A binder for this site faces a mixed chemical problem: the target's helices present aliphatic and aromatic side chains interspersed with charged ones, and covering a nonpolar patch can mean crowding a charge. The target is the bifunctional adenosylcobinamide kinase/adenosylcobinamide-phosphate guanylyltransferase of Agathobacter, possibly one domain of it.

Target sequence: MELYIGGFAQGKLEYVTNKYNCAKVYDGKSYKNLIQNVENKMITEKIVILDHFNDIIRNLFESELENAVCNAERLTEWLICSEEKYKYKLVIISDEIGCGIVPMEKLERGYRECCGRMLIKLADRADIVERIVCGLPQKIK

Starting minibinder, 64 residues: SGHELSDFWIALISGLLPADEAERRVRRLEREVDAAGDADSPAGRAQRQIVRDAYAKIARMRRQ

A model of the two together, with the target as the first chain:
Amino acid sequence: MELYIGGFAQGKLEYVTNKYNCAKVYDGKSYKNLIQNVENKMITEKIVILDHFNDIIRNLFESELENAVCNAERLTEWLICSEEKYKYKLVIISDEIGCGIVPMEKLERGYRECCGRMLIKLADRADIVERIVCGLPQKIK
Amino acid sequence: SGHELSDFWIALISGLLPADEAERRVRRLEREVDAAGDADSPAGRAQRQIVRDAYAKIARMRRQ
Repeated sequence: MELYIGGFAQGKLEYVTNKYNCAKVYDGKSYKNLIQNVENKMITEKIVILDHFNDIIRNLFESELENAVCNAERLTEWLICSEEKYKYKLVIISDEIGCGIVPMEKLERGYRECCGRMLIKLADRADIVERIVCGLPQKIK
Repeated sequence: SGHELSDFWIALISGLLPADEAERRVRRLEREVDAAGDADSPAGRAQRQIVRDAYAKIARMRRQ
């Protein structure tokens, strides 16, 4: 599994799709389409790109705040394990959450902390971790 | 069975399963977990926790 991170509008998806031009791209706001296709064995591509992983975490907080952290941990583990189970390469792209004013809202603080925890877990399990700054890669791992 | 239970949980929290279908699936998966006979192992305890969490989630879905 590979992880690509960076700030908003740094050209992360363009960089990754140029690197992997035959990949299927899914967006985190509609991550359920990926889950459905994986479980139905409809993934025919060897490489799957999941863009906006942070939006998956936000969705879990917005839908069920009390259980959001547990659900995020189980979903992140499922994504990592799905690569071997379903025989495709998973490439995850996420915004780095933590820049800007710290919100007072419990949901927003929890979301920011949870994103950080999940990115640490992903980076630990990834073969490659790169940060994209102004469209240029910075190798972390 | 660990893989099946994880796939079920992800479908459940993703809103891909109606409550009645989710209950049928969790009851089947619960029987499989009970039949494995490893209730006191770390893996068995984790699986039973997912089953309990699933029943709680289904109950919340039905109250809405």

Every structure and outcome here is computed, not measured in a laboratory. Each mutant is made from, and compared with, the parent sequence, meaning the best binder so far.

## Mutant 1

Q: In the binder's first helix, Ile13 rests on the target's Asn71, and Ser14 on its Tyr31 and Lys32. Is predicted binding lost with p.Ile13Ala/p.Ser14Arg?

A: Yes, it declines sharply, and no reliable pose emerges. Alanine may leave a gap, or arginine may crowd and repel the target's Lys32; the two effects cannot be separated.

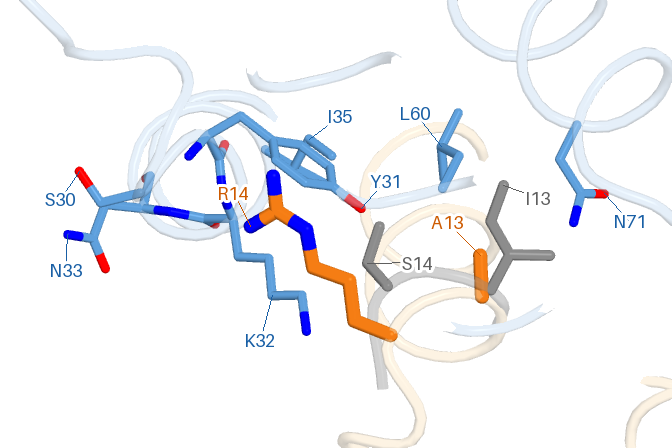
p.Ile13Ala/p.Ser14Arg laid onto the parent's pose near the target's Tyr31, Lys32 and Asn71, with old side chains gray, new ones orange and target residues blue. Here and below, any dashes link polar atoms that lie close in one sampled model; some don't hold up in repeat predictions, and the text doesn't count them.

## Mutant 2

Q: Binder Leu16, in a loop, lies against the target's Lys32. Is p.Leu16Asp harmful or helpful to the modelled complex?

A: Very harmful; the binder's placement becomes uncertain. Aspartate could in principle pair with lysine, but leucine probably contributes by covering the lysine's hydrocarbon stem.

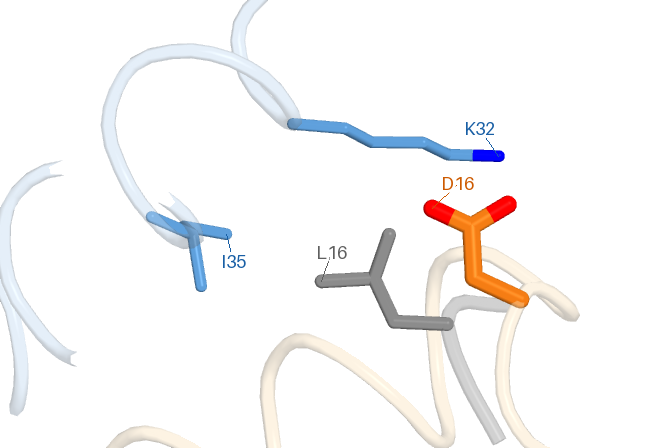
p.Leu16Asp laid onto the parent's pose beside the target's Lys32 and Ile35.

## Mutant 3

Q: Binder Ser14 touches the target's Tyr31 and Lys32, while Val26, in the second helix, has no lasting target contact. Does p.Ser14Ala/p.Val26Leu do anything to predicted binding?

A: Yes, it strengthens it greatly, and this becomes the parent sequence. Ala14 keeps the Tyr31 contact and a backbone hydrogen bond to Lys32; Leu26 stays off the interface. Alanine may favor the helix, or leucine may improve the binder's internal packing, but neither is tested alone.

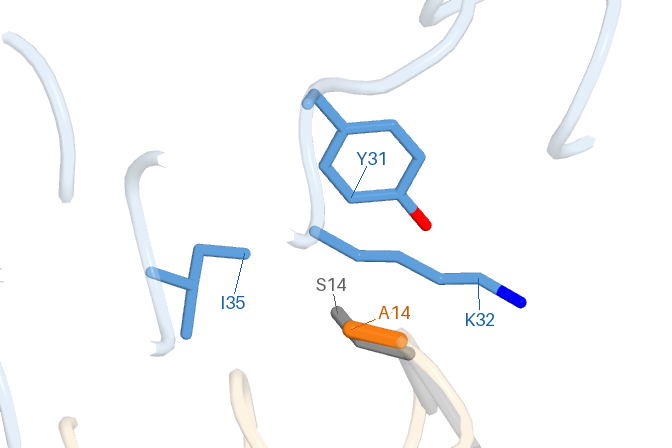
p.Ser14Ala beside the target's Tyr31, Lys32 and Ile35.

## Mutant 4

Q: First-helix Ala11 grazes the target's Ile35 and Glu39, and binder Leu16 now sits on its Ile35 and Gln36. How does p.Ala11Ile/p.Leu16Gln alter the computed interaction?

A: It is greatly diminished, with no dependable pose. A polar residue at 16 may again sacrifice nonpolar contact, though the branched isoleucine could also be responsible.

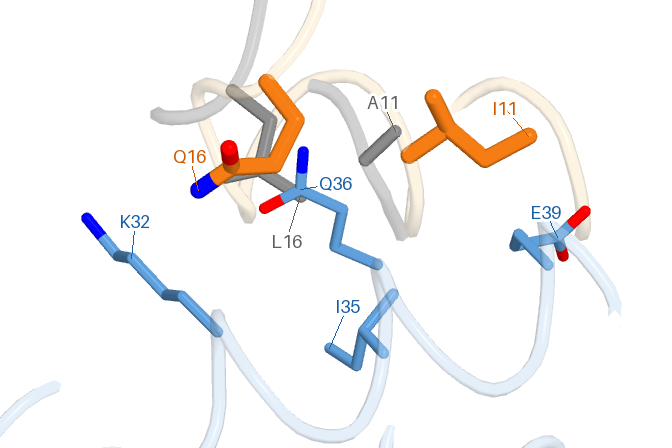
p.Ala11Ile/p.Leu16Gln near the target's Lys32, Ile35, Gln36 and Glu39.

## Mutant 5

Q: First-helix Ile10 nestles among the target's Ile35, Leu75 and Trp78. What is the net effect of p.Ile10Arg on predicted binding?

A: A large net loss, leaving no convincing complex. Arginine probably forces a long, charged side chain into a hydrophobic pocket, where shedding water is costly.

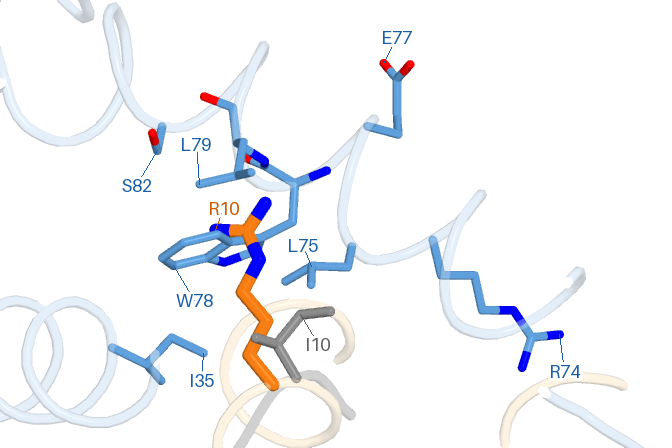
p.Ile10Arg laid onto the parent's pose among the target's Ile35, Arg74, Leu75 and Trp78.

## Mutant 6

Q: Binder Ala11 only skims the target's Ile35 and Glu39, while third-helix Lys57 forms a salt bridge with its Glu64. Is predicted binding lost with p.Ala11Met/p.Lys57Arg?

A: Yes, it declines. Arg57 keeps the bridge and Met11 reaches Glu39, but binder Arg25 loses its bridge to Glu39, and binder Asp7 moves near that like charge and loses its hydrogen bond to the target's Tyr86. Methionine may disturb this polar network, though either substitution could be at fault.

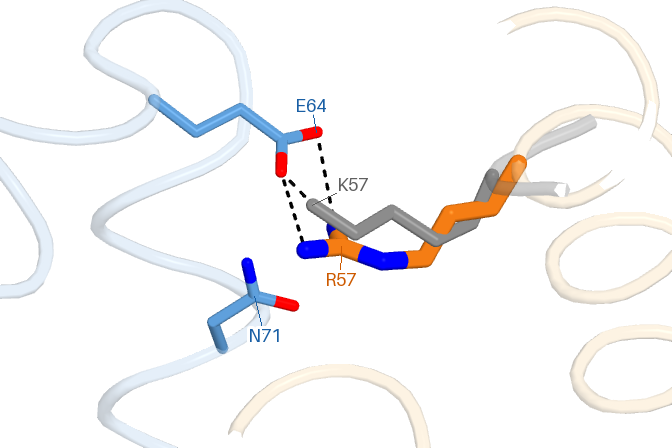
p.Lys57Arg near the target's Glu64 and Asn71.

## Mutant 7

Q: Binder Ala14 meets the target's Tyr31 and Lys32; loop residue Pro18 makes no regular target contact. Is p.Ala14Ser/p.Pro18Thr harmful or helpful to the modelled complex?

A: Harmful. Ser14 keeps the backbone bond and leans on Lys32 but leaves Tyr31, while Thr18 stays clear of the target. This fits a preference for alanine, although removing proline may also loosen the loop.

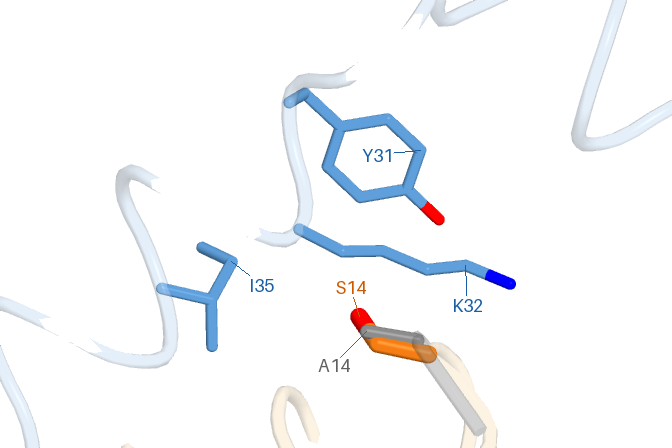
p.Ala14Ser beside the target's Tyr31, Lys32 and Ile35.

## Mutant 8

Q: First-helix Asp7 hydrogen-bonds to the target's Trp78 and Tyr86 and pairs with its Lys85. Does p.Asp7Gln do anything to predicted binding?

A: Yes, it weakens it. Gln7 bonds to the target's Glu39 and Tyr86 but gives up Trp78 and Lys85. A neutral amide apparently cannot replace a short carboxylate that serves three partners.

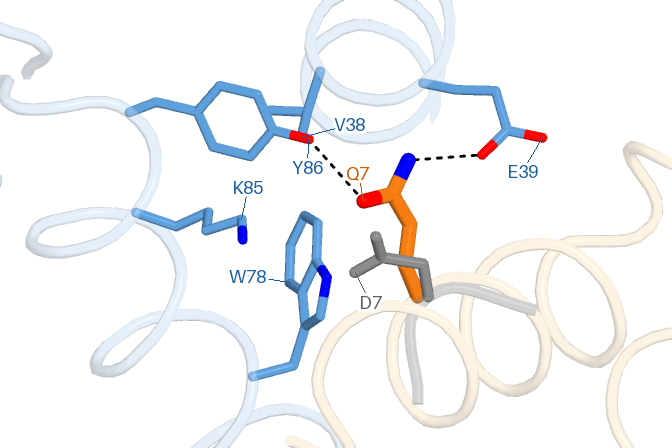
p.Asp7Gln among the target's Glu39, Trp78, Lys85 and Tyr86.

## Mutant 9

Q: Binder Leu16 covers the target's Ile35 and Gln36. How does p.Leu16Trp alter the computed interaction?

A: It is severely diminished, and the pose is unresolved. Hydrophobicity alone seems insufficient: the broad, rigid indole probably does not fit where leucine does.

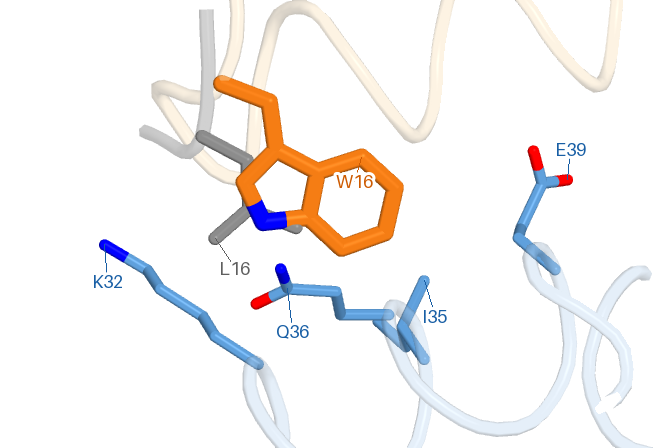
p.Leu16Trp near the target's Lys32, Ile35 and Gln36.

## Mutant 10

Q: Binder Lys57 pairs with the target's Glu64. What is the net effect of p.Lys57Arg alone on predicted binding?

A: A net loss. The salt bridge survives and binder Ala14 even gains contact with the target's Lys32, so the contacts do not explain the decline. Mutant 6's loss therefore need not come from methionine.

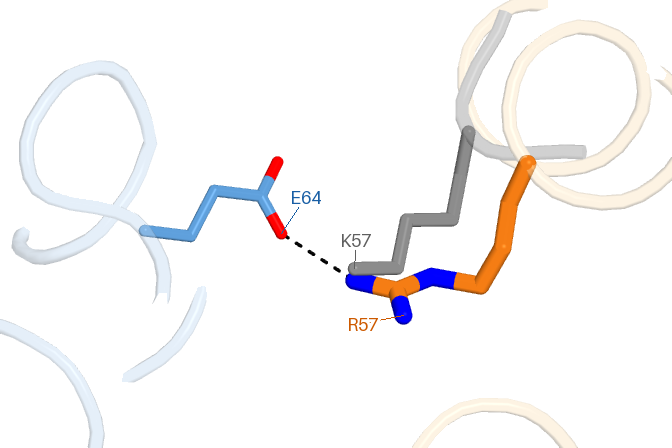
p.Lys57Arg beside the target's Glu64.

## Mutant 11

Q: Binder Ala11 lies just within reach of the target's Ile35 and Glu39. Is predicted binding lost with p.Ala11Tyr?

A: Yes, it declines, although Tyr11 presses against both residues and binder Trp9 gains a hydrogen bond to the target's Asn71. Added contact does not guarantee improvement; perhaps the ring shields Glu39 from water without compensation.

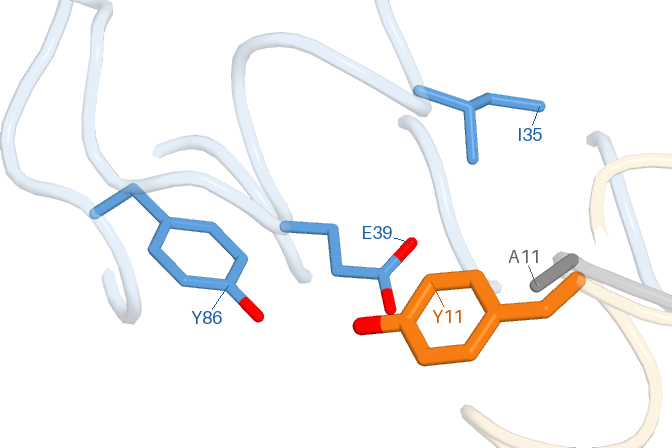
p.Ala11Tyr near the target's Ile35, Glu39 and Tyr86.

## Mutant 12

Q: Binder Ala14 contacts the target's Tyr31 and Lys32, and binder Lys57 bridges to its Glu64. Is p.Ala14Ser/p.Lys57Gln harmful or helpful to the modelled complex?

A: Very harmful. Ser14 rests on Lys32 but loses Tyr31 and the backbone bond, Gln57 scarcely reaches Glu64, and binder Arg25 parts from the target's Glu39. Both substitutions plausibly contribute.

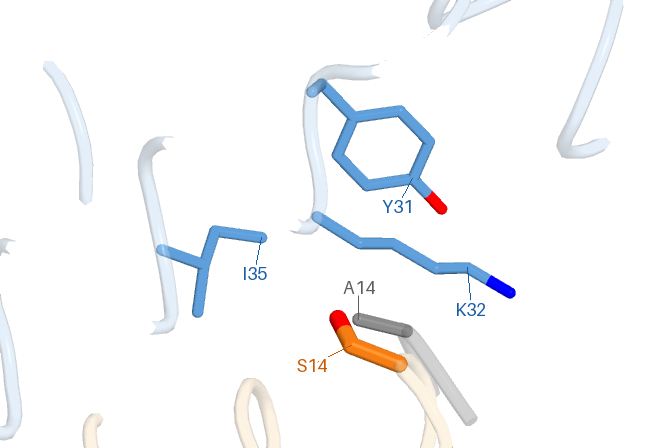
p.Ala14Ser near the target's Tyr31, Lys32 and Ile35.

## Mutant 13

Q: Binder Ile13 abuts the target's Asn71, and second-helix Arg25 pairs with its Glu39. Does p.Ile13Leu/p.Arg25Asp do anything to predicted binding?

A: Yes, it weakens it drastically, and no trustworthy pose remains. Aspartate may repel Glu39, or leucine's different branching may spoil the fit.

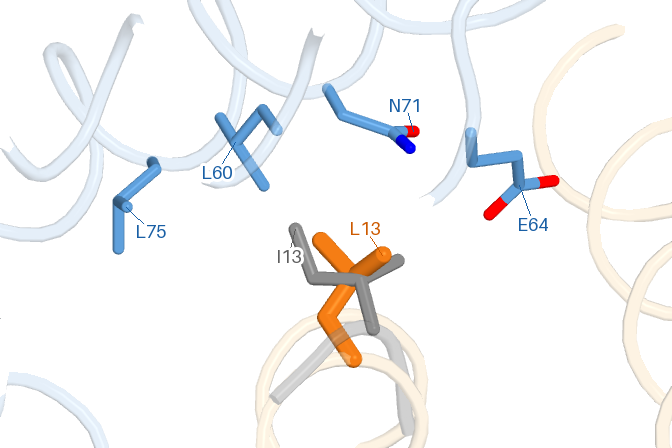
p.Ile13Leu among the target's Leu60, Glu64, Asn71 and Leu75.

## Mutant 14

Q: Binder Lys57 offers its positive charge to the target's Glu64. How does p.Lys57Leu alter the computed interaction?

A: It is greatly diminished. Leu57 makes no sustained target contact. Both mutants lacking a charge here fare very poorly, suggesting that the bridge matters, although arginine shows that charge is not everything.

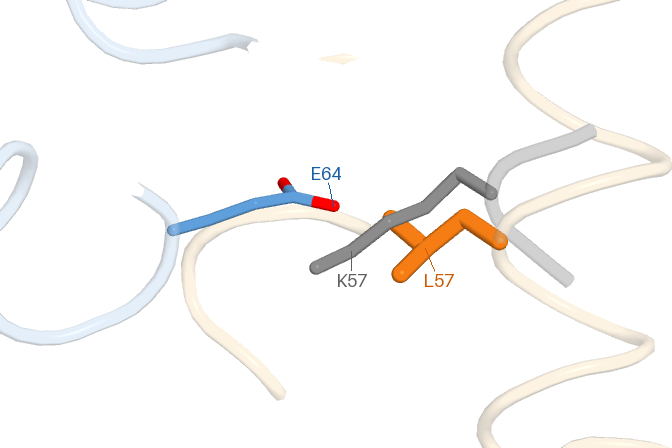
p.Lys57Leu near the target's Glu64.

## Mutant 15

Q: Binder Arg25 forms a salt bridge with the target's Glu39. What is the net effect of p.Arg25Val on predicted binding?

A: Essentially none, and the parent sequence is retained. Val25 leaves the interface and binder Asp7 edges toward Glu39. This bridge appears dispensable, so its loss alone is unlikely to explain mutant 13.

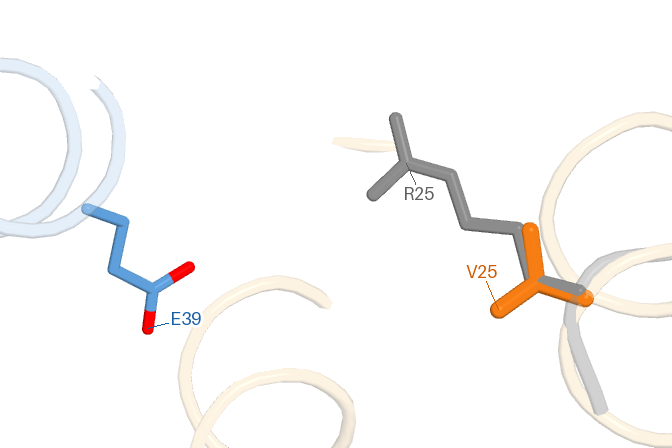
p.Arg25Val near the target's Glu39.

## Mutant 16

Q: First-helix Ser6 only brushes the target's Trp78. Is predicted binding lost with p.Ser6Met?

A: No, it is gained, and the substitution joins the parent sequence. Met6 lies against the target's Arg74 and Trp78. Its flexible, nonpolar chain probably covers surface that serine is too short to reach.

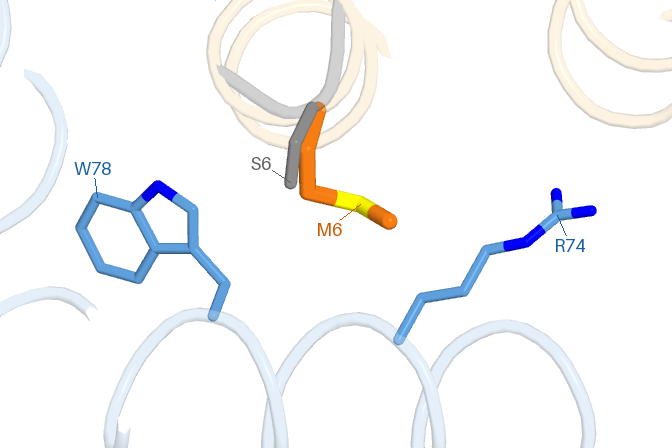
p.Ser6Met beside the target's Arg74 and Trp78.

## Mutant 17

Q: Binder Ile10 occupies the pocket of the target's Ile35, Leu75 and Trp78. Is p.Ile10Val harmful or helpful to the modelled complex?

A: Neither; it is roughly neutral, and isoleucine stays. Val10 keeps all three contacts, though binder Met6 slips off Trp78. The pocket seems to tolerate a smaller branched hydrophobe.

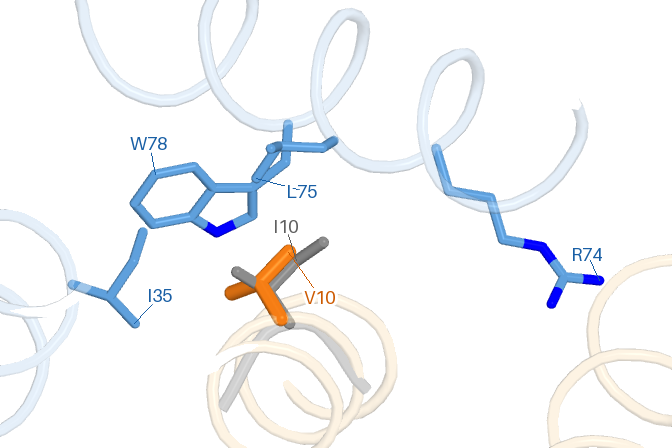
p.Ile10Val among the target's Ile35, Arg74, Leu75 and Trp78.

## Mutant 18

Q: First-helix Trp9 leans on the target's Arg74. Does p.Trp9Tyr do anything to predicted binding?

A: Yes, it strengthens it, giving a new parent sequence. Tyr9 both touches and hydrogen-bonds to the target's Asn71 and Arg74, and binder Ile10 also reaches Arg74, while binder Arg25 loses its bridge. Tyrosine likely suits this polar rim by combining a flat ring with a hydroxyl.

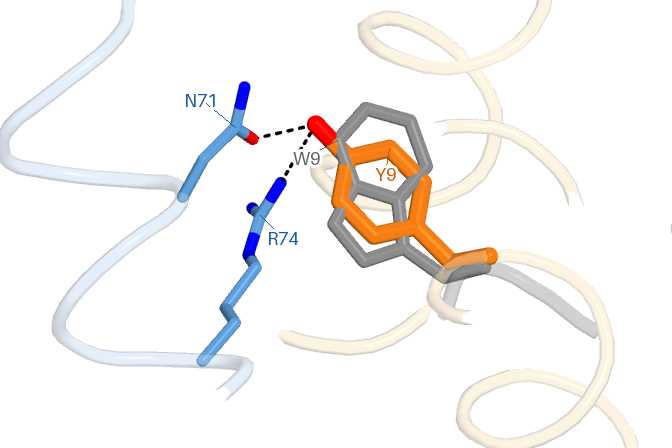
p.Trp9Tyr beside the target's Asn71 and Arg74.

## Mutant 19

Q: Third-helix Asp53 forms a salt bridge with the target's Arg74. How does p.Asp53Tyr alter the computed interaction?

A: It is sharply diminished, with no credible pose. Tyrosine removes the arginine's counter-charge and may also crowd the site.

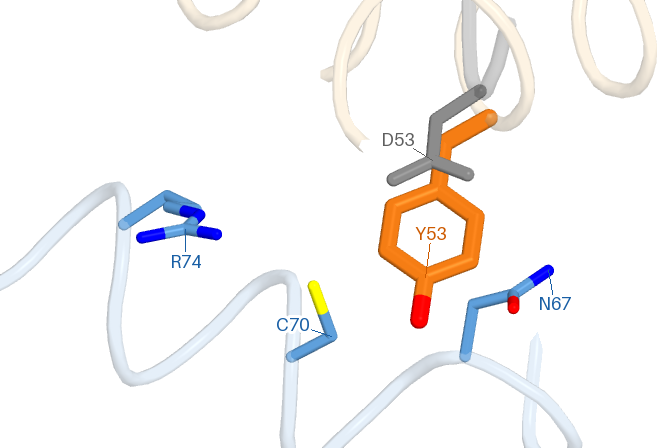
p.Asp53Tyr near the target's Asn67, Cys70 and Arg74.

## What this target wants

The best design is mutant 18, carrying p.Ser6Met/p.Trp9Tyr/p.Ser14Ala/p.Val26Leu. Its interface is modelled with confidence, and it is predicted to bind far better than the starting design.

Final sequence: SGHELMDFYIALIAGLLPADEAERRLRRLEREVDAAGDADSPAGRAQRQIVRDAYAKIARMRRQ

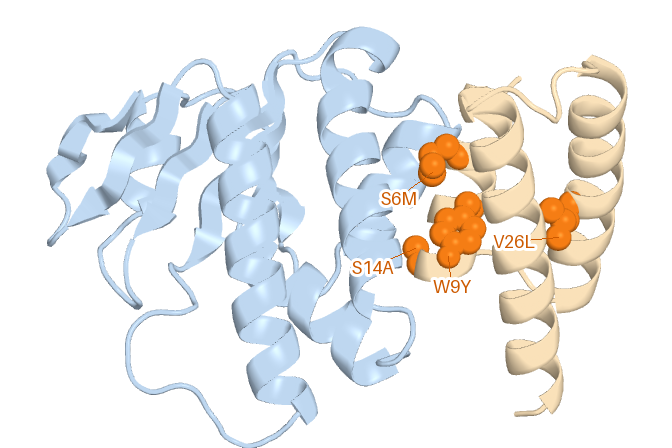
The final complex, with the target pale blue, the binder pale orange and side chains that differ from the start as orange spheres.

The predictions favor a nonpolar strip along the binder's first helix and following loop: isoleucine or valine at 10 for the target's Ile35, Leu75 and Trp78, leucine at 16 for its Lys32, Ile35 and Gln36, and methionine at 6 against its Arg74. Binder Ile13 and Ala14, with Leu26 away from the interface, are also retained, though their individual contributions are untested.

Around this strip, the predictions favor matched polar partners: binder Asp7 for the target's Trp78, Lys85 and Tyr86, Tyr9 for its Asn71 and Arg74, Asp53 for its Arg74, and Lys57 for its Glu64, which also pairs with the unvaried binder Arg60. The bridge from binder Arg25 appears optional.

They disfavor arginine at 10, polar or oversized residues at 16, added bulk at 11, any tested replacement for Lys57, and removal of the carboxylates at 7 and 53.